# Side-chain requirements for a minibinder to a Bacteroidota acetyltransferase

This site poses a problem of mixed chemistry: aromatic and aliphatic side chains lie among charged ones, so a binder must cover nonpolar surface while accommodating the polar groups beside it. The target is the pseudaminic acid biosynthesis N-acetyl transferase from Bacteroidota, and the binder has 77 residues. All structures and outcomes here are computational predictions and may not reflect real binding.

Target sequence: MSLSMYPKKEFFLHNLSQLSIEGFSWEVIDNSHSNFILKWRNNPNNLKFFDNQKVLTLNDQIDFLNNYNKLDRIDLILKKEDIPIGVFNIKNLGTMPEYGALIGDELYRGKGIGLLAKNSILDYWFNVLDETIIYVKNKRINKKVIESNLRLGFGFYDEDDEYVILSLDKETYNTSK

Starting binder: KTKLEELVDKYIGDFPELREAFKEALKDVTTFEELMEAIKEVVKKHGRSQFRYISKLKKKLIEVFLGDLSGDYNFID

Folding the sequences together gives this model.
């Protein structure tokens, strides 16, 4: 990996077994997921929740993946019975790490799967990678996600008229889990 | 005034010390690897106190070099 900002990225990408959720599997993002990602990312019902609301092309996704190893982020696909259902990431590794997620398959929304995945990733982040802090950036309109993050122990960090930024440190996570 | 300097002024112009640190760090940047190292060094020296502004700036700086942010998934269901 040519990006020296976060040397633990290679370890994380090759050691997914500790992200276990019974009945599901995890994969690192690759081209086999691209058509699912485009479907999810370009769904008009989802676009209002993204910073970048541009409709993406397959070439956009391929260009992202061709540069992926240079990027300071980790992106994982959650699968059920070998079918991709969502994408989960931590961006800004080594500087201002930020968790994000999208449950793309509507059959799995509202069933607690997002929370299970988030808890699994947070535990790996804090206790396997021994990282100390993580952020979420939520649009203010996404009140249920903000409330869910507060229940997990995230606390207020910053805000503006469109976004709320919450943070969670390792000690708080481990005390409240 | 370079495109990178324009972005620095636009997104963190109200923070003079941070603005000048970014301008100096980005002065001779021509590759993506140089960009990422410059950002890391500024954040290392100046901390995370302006998280939301640095985050916006970083995203725009990366777009100059790569043009692709399709993996930005901030939605949690």
């Amino acid at each position: 990996m040519s990006l020296s900002m976060y040397p633990k990225k290679e370890f994380f990408l090759h050691n997914l077994s500790q992200l276990s959720i019974e009945g599901f599997s995890w994969e690192v993002i690759d081209n086999s997921h691209s058509n699912f990602i485009l479907k999810w990312r370009n769904n008009p019902n989802n676009l209002k929740f993204f910073d970048n609301q541009k409709v993406l092309t397959l070439n956009d996704q391929i260009d992202f993946l061709n540069n992926y190893n240079k990027l300071d982020r980790i992106d994982l696909i959650l699968k059920k019975e070998d079918i991709p259902i969502g994408v989960f990431n931590i961006k800004n590794l080594g500087t201002m790490p930020e968790y994000g997620a999208l449950i793309g398959d509507e059959l799995y929304r509202g069933k607690g799967i997002g929370l299970l995945a988030k808890n699994s990733i947070l535990d790996y982040w804090f206790n396997v990678l021994d990282e100390t802090i993580i952020y979420v950036k939520n649009k203010r309109i996404n009140k249920k996600v903000i409330e869910s993050n507060l229940r997990l122990g995230f606390g207020f960090y910053d805000e503006d008229d469109e976004y709320v930024i919450l943070s969670l440190d390792k000690e708080t996570y481990n005390t409240s889990k | 005034k370079t495109k990178l300097e324009e972005l620095v002024d636009k997104y963190i112009g109200d923070f003079p010390e941070l603005r000048e640190a970014f301008k100096e760090a980005l002065k001779d940047v021509t590759t993506f690897e140089e960009l990422m190292e410059a950002i890391k060094e500024v954040v290392k020296k100046h901390g995370r106190s302006q998280f939301r502004y640095i985050s916006k700036l970083k995203k725009k700086l990366i777009e100059v070099f790569l043009g692709d942010l399709s993996g930005d998934y901030n939605f949690i269901d």

Each variant is built on the incumbent, the best design so far, and compared with it. Edits always refer to the binder.

## 1. R48Y

With R48Y in place, the binder is predicted to match the incumbent, which is retained. The loop arginine hydrogen-bonds to the backbone of target T95 and packs against M96 and Y135. Tyrosine gives these up but keeps the backbone hydrogen bond to target Y157 and adds packing there, perhaps in compensation. Binder R52 also loses its hydrogen bond to target E159.

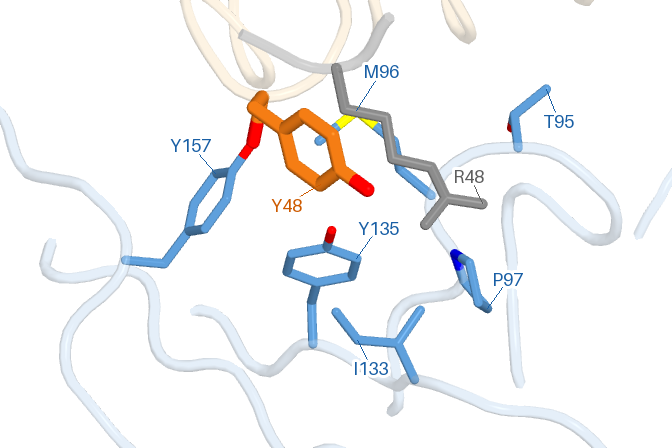
R48Y near target T95, M96, Y135 and Y157, with the old side chain gray, the new one orange and target residues blue. In every panel, a dashed line is a polar contact in that particular model; the text follows the consensus of the predictions, so the two can differ.

## 2. R52L

The R52L variant is predicted to engage the target more strongly than the incumbent. In helix 4, arginine forms a salt bridge with target D158 and a hydrogen bond to the E159 backbone. Leucine instead lies against target K137, E159, D160, Y163 and I165. Covering the nonpolar Y163 and I165 seems worth more than the charge pair. R52L is carried forward.

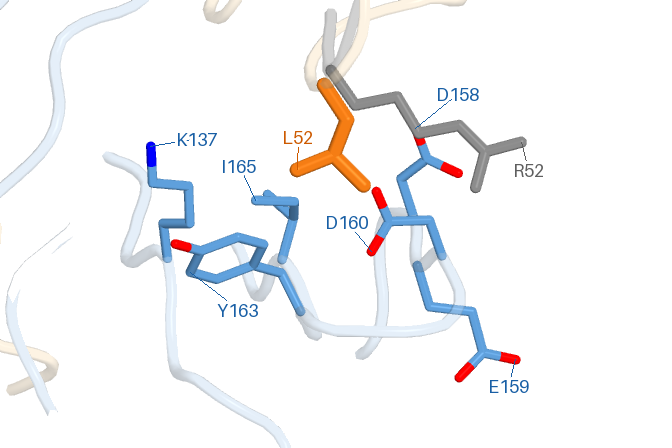
R52L with target D158, E159, D160, Y163 and I165.

## 3. I62T+S70G

For I62T+S70G, we expect stronger binding than the incumbent's. Position 62, in helix 4, makes no persistent target contact before or after. Loop residue S70 rests on target L56, whereas glycine only grazes L56 and D60, and binder M36 loses target D72. These contacts do not explain the gain, and neither edit can be credited alone. Both are carried forward.

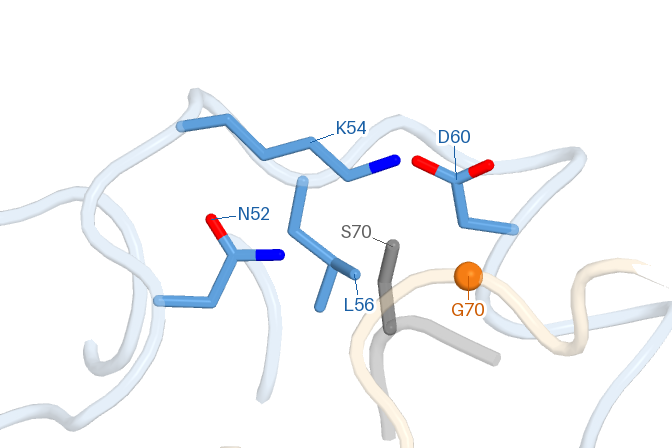
S70G with target L56 and D60.

## 4. G71Y

With G71Y, the modelled binder performs about as well as the incumbent. The loop glycine merely brushes target L56. Tyrosine packs against target I37, Q61 and F64, with hydrogen bonds to Q61 and, through its backbone, R73. Binder D68 and G70 gain backbone hydrogen bonds too. Losing glycine's flexibility may offset these additions. The edit is not kept.

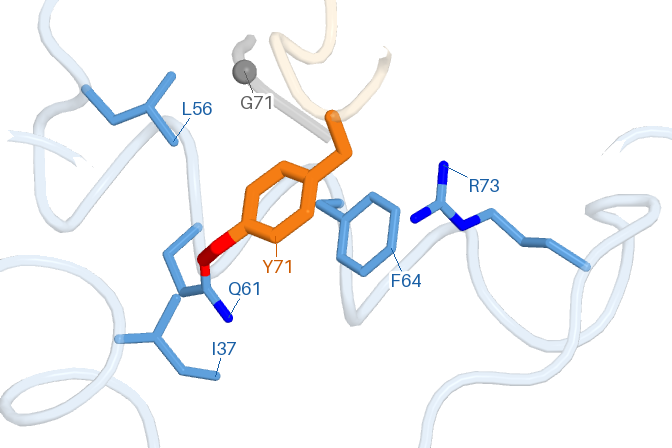
G71Y with target I37, Q61, F64 and R73.

## 5. L66M

The L66M variant is expected to engage the target about as strongly as the incumbent. This helix 4 leucine lightly touches target N67, K70 and L71. Methionine settles against N67, and binder D72 gains a hydrogen bond to the target N52 backbone. Either nonpolar side chain appears adequate, and leucine stays.

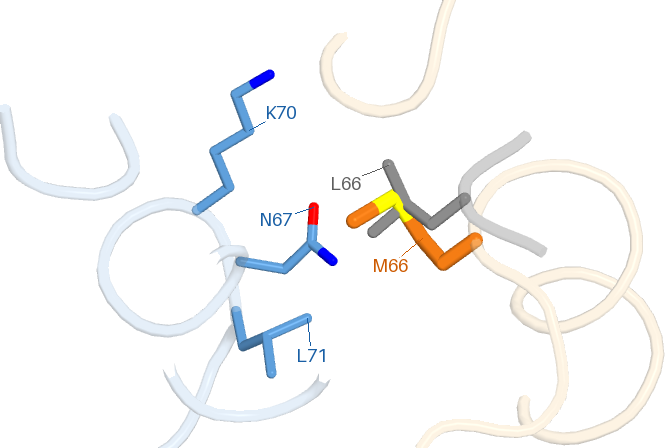
L66M with target N67, K70 and L71.

## 6. I54P

For I54P, predicted binding is far weaker than the incumbent's. Isoleucine packs against target M96, while the proline variant cannot be placed on the target with confidence. Proline lacks the amide hydrogen needed within a helix and probably distorts helix 4, which carries several contacting residues. The edit is discarded.

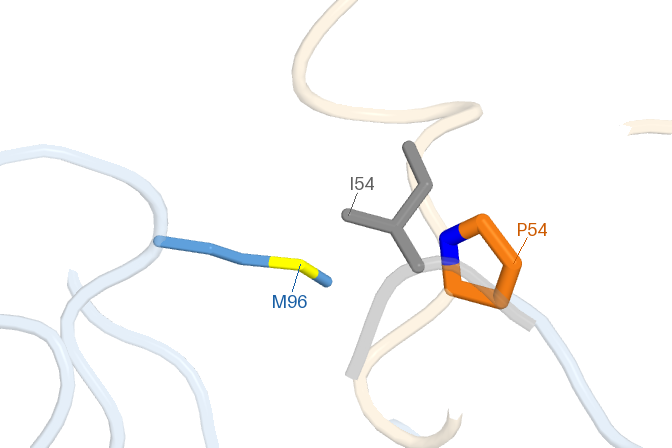
I54P with target M96.

## 7. V43A

With V43A, the binder is predicted to fall far below the incumbent. Both side chains touch target T95 from helix 3, but binder F51 loses its packing on target Y157. Valine's branched bulk may help seat the neighbouring helix, although the contacts hardly account for so large a drop. Valine stays.

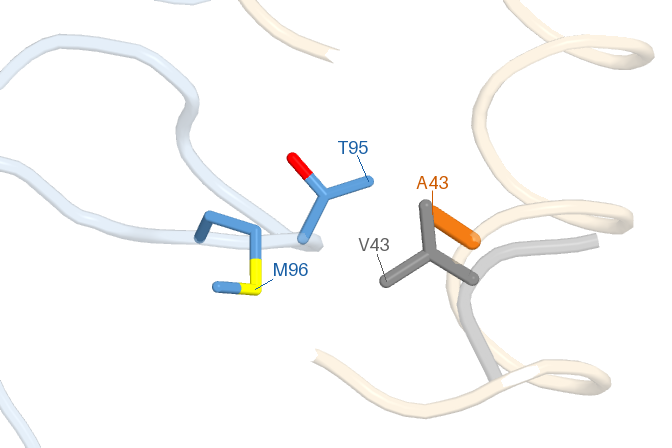
V43A with target T95 and M96.

## 8. F51V

The F51V variant engages the target less strongly than the incumbent in the model. From helix 4, phenylalanine spans target M96, Y135, Y157 and I165. Valine reaches only M96 and Y157, probably leaving this hydrophobic patch underfilled, even though binder K40 gains contact with target M5. The edit is dropped.

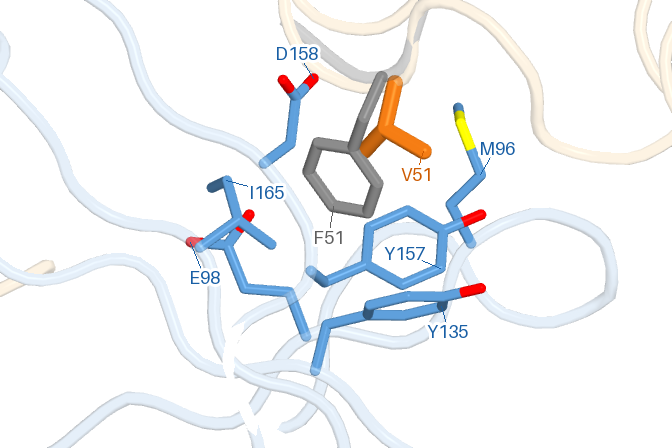
F51V with target M96, Y135, Y157 and I165.

## 9. R48E

For R48E, we expect weaker binding than the incumbent's. Glutamate keeps only the backbone hydrogen bond to target Y157, although binder L52 picks up target K137. Like tyrosine earlier, it forfeits target T95, M96 and Y135, but it offers no replacement packing. Its charge may also sit poorly near the target's acidic D158–D160 stretch. Arginine stays.

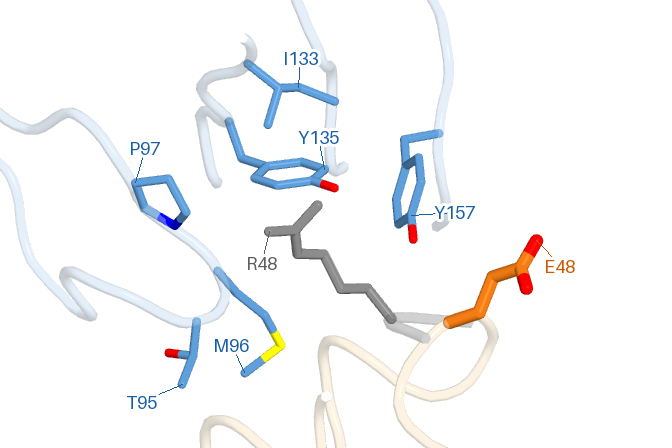
R48E with target T95, M96, Y135 and Y157.

## 10. N74S+I76L

With N74S+I76L, the binder is predicted to equal the incumbent. In the C-terminal tail, asparagine skims target F50, D51 and N52, whereas serine packs against F49 and F50. Leucine keeps isoleucine's contact with target F49 and adds L102. Binder D72 also gains contacts with target F50 and N52. The additions bring no evident benefit, and neither edit is kept.

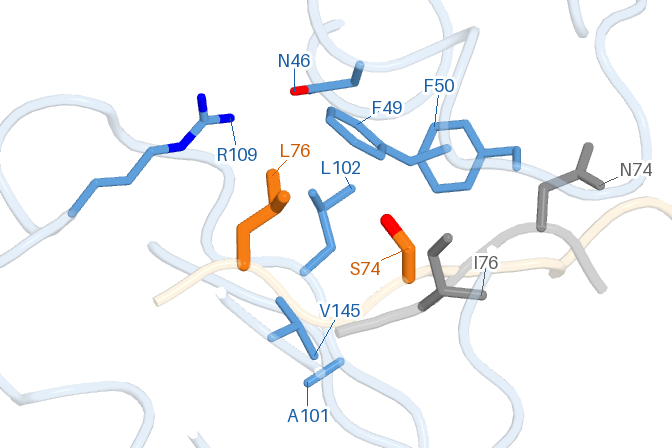
I76L and N74S with target F49, F50 and L102, the old binder superposed on the new pose.

## 11. K58N

The K58N variant is predicted to engage the target less strongly than the incumbent. This helix 4 lysine forms a salt bridge with target D72 and a hydrogen bond to N92. The shorter, neutral asparagine makes neither and only grazes target M96, while binder V43 shifts from target T95 to M96. Length and charge probably both matter, and lysine stays.

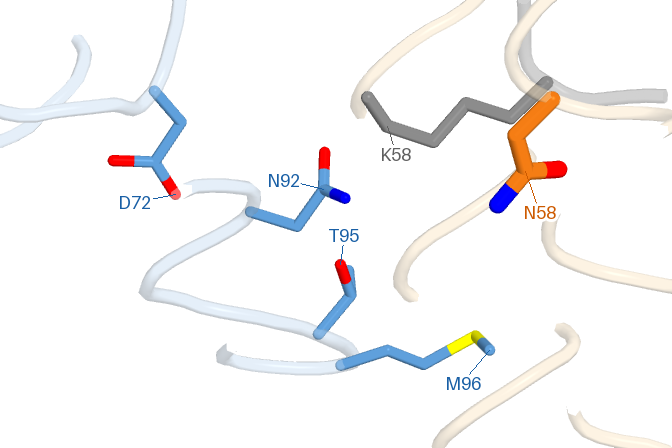
K58N with target D72, N92 and M96.

## 12. L69K+F75I

For L69K+F75I, expected binding is on par with the incumbent's. Loop position 69 trades packing on target N67 and L71 for a salt bridge with D60. Position 75 moves from target V87 to F50 and A101. The tail may accept alternative partners, or the two effects may cancel. Neither edit is kept.

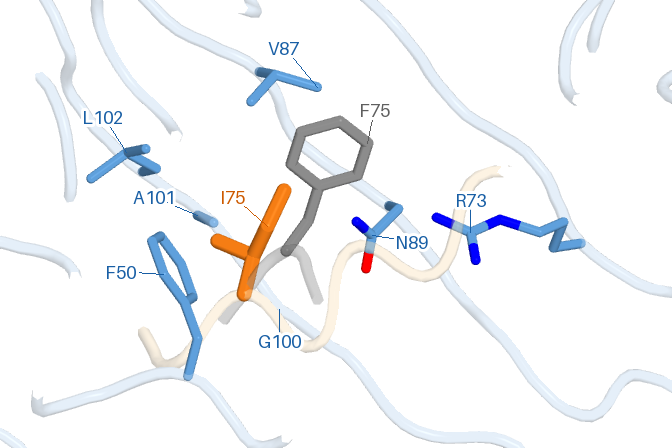
F75I with target F50, V87 and A101.

## 13. N74S

With N74S alone, the modelled binder again matches the incumbent. Serine replaces asparagine's glancing contacts with a hydrogen bond to the target F49 backbone and packing on F50. Either small polar residue seems acceptable, which suggests that I76L also had little effect in variant 10. Asparagine stays.

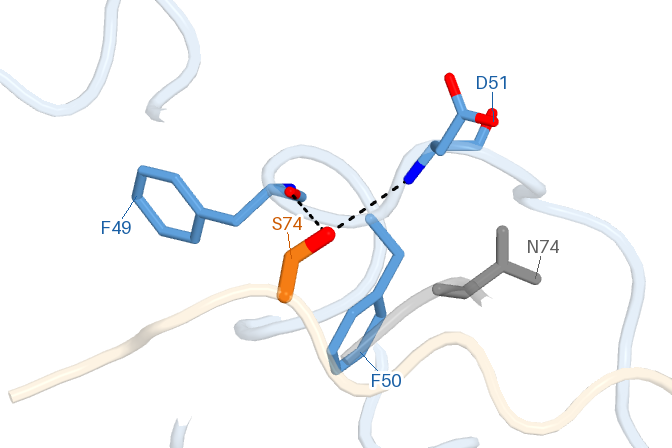
N74S with target F49, F50 and D51, the old binder superposed on the new pose.

## 14. F32L+D77F

The F32L+D77F variant is expected to engage the target less strongly than the incumbent. In helix 3, leucine keeps phenylalanine's contacts with target K70 and L71 and adds N67, but binder L69 loses L71. Terminal D77 exchanges its salt bridge with target K118 and contact with V145 for phenylalanine packing on F49. The lost charge pair is a plausible cause, though untested alone. Both edits are dropped.

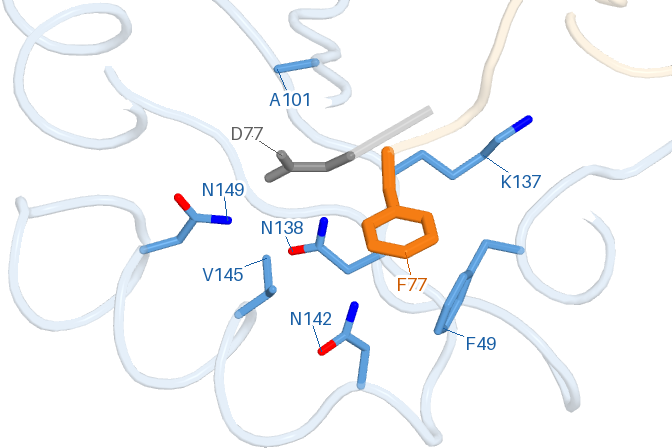
D77F with target F49 and V145.

## 15. V43H+F75W

For V43H+F75W, we expect far weaker binding than the incumbent's. Histidine touches target M96 as well as valine's partner T95, tryptophan moves from target V87 to L102, and binder R48 loses target Y135. Given V43A, position 43 may need a close fit, but tryptophan could equally be responsible. Neither edit is kept.

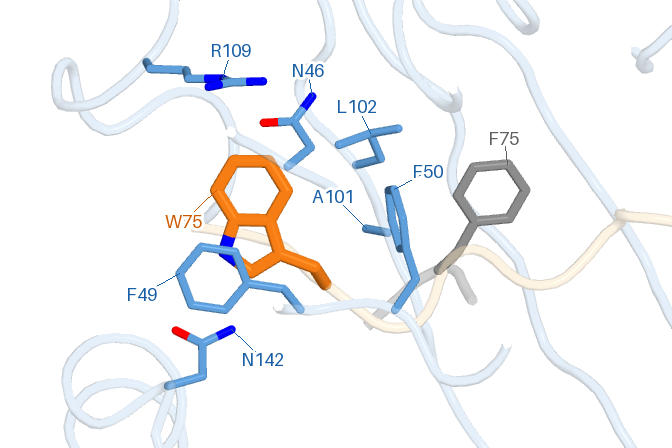
F75W with target F49, F50 and L102, the old binder superposed on the new pose.

## 16. F51Y

With F51Y in place, the binder is predicted to outperform the incumbent. Tyrosine preserves the packing on target M96, Y135, Y157 and I165 and adds a hydrogen bond to E98. The ring apparently fills the patch that valine could not, while the hydroxyl satisfies an acid at its edge. F51Y is carried forward.

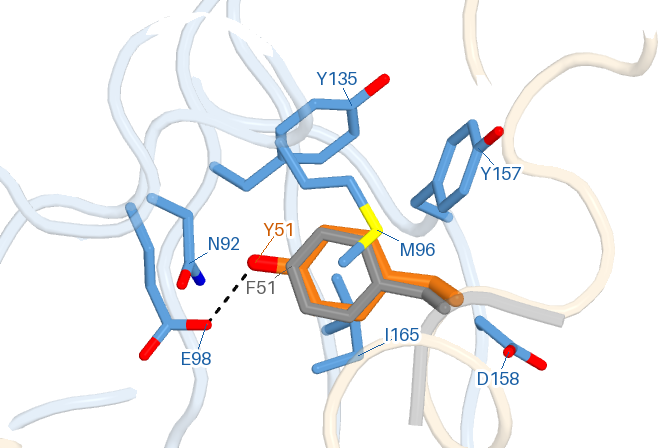
F51Y with target M96, E98, Y135, Y157 and I165.

## What the predictions favor

The best design carries F51Y+R52L+I62T+S70G. It is predicted to bind far better than the starting binder, with a confidently modelled interface.

Final binder: KTKLEELVDKYIGDFPELREAFKEALKDVTTFEELMEAIKEVVKKHGRSQYLYISKLKKKLTEVFLGDLGGDYNFID

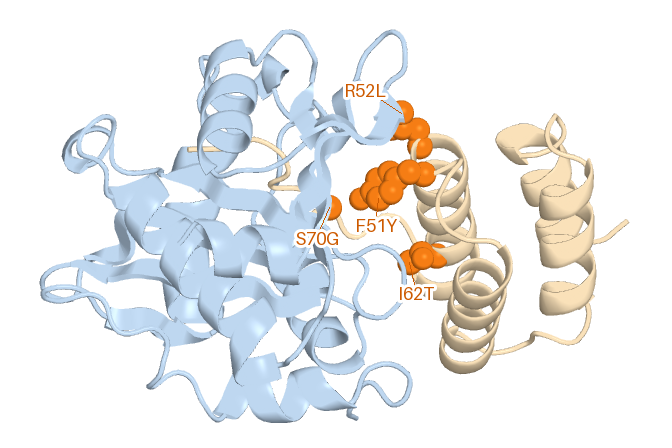
The final complex, with the target pale blue, the binder pale orange and side chains that differ from the start as orange spheres.

The predictions favor an interface centred on binder helix 4. Position 51 needs an aromatic ring over target M96, Y135, Y157 and I165, preferably with a hydroxyl for E98. Position 52 does better with leucine against target Y163 and I165 than with arginine paired to D158. Binder K58 supplies a long cationic side chain for target D72 and N92, while V43 and I54 provide branched nonpolar contacts to target T95 and M96. Position 48 accepts arginine or tyrosine.

Position 66 and much of the tail tolerate substitution, but extra contacts there bring no clear predicted gain. T62 and G70 are supported only as a pair, and an acid at position 77, facing target K118, is tentatively worth keeping. The changes to avoid are proline within helix 4, smaller side chains at 43 or 51, glutamate at 48, a short neutral residue at 58, and the combined enlargement of 43 and 75.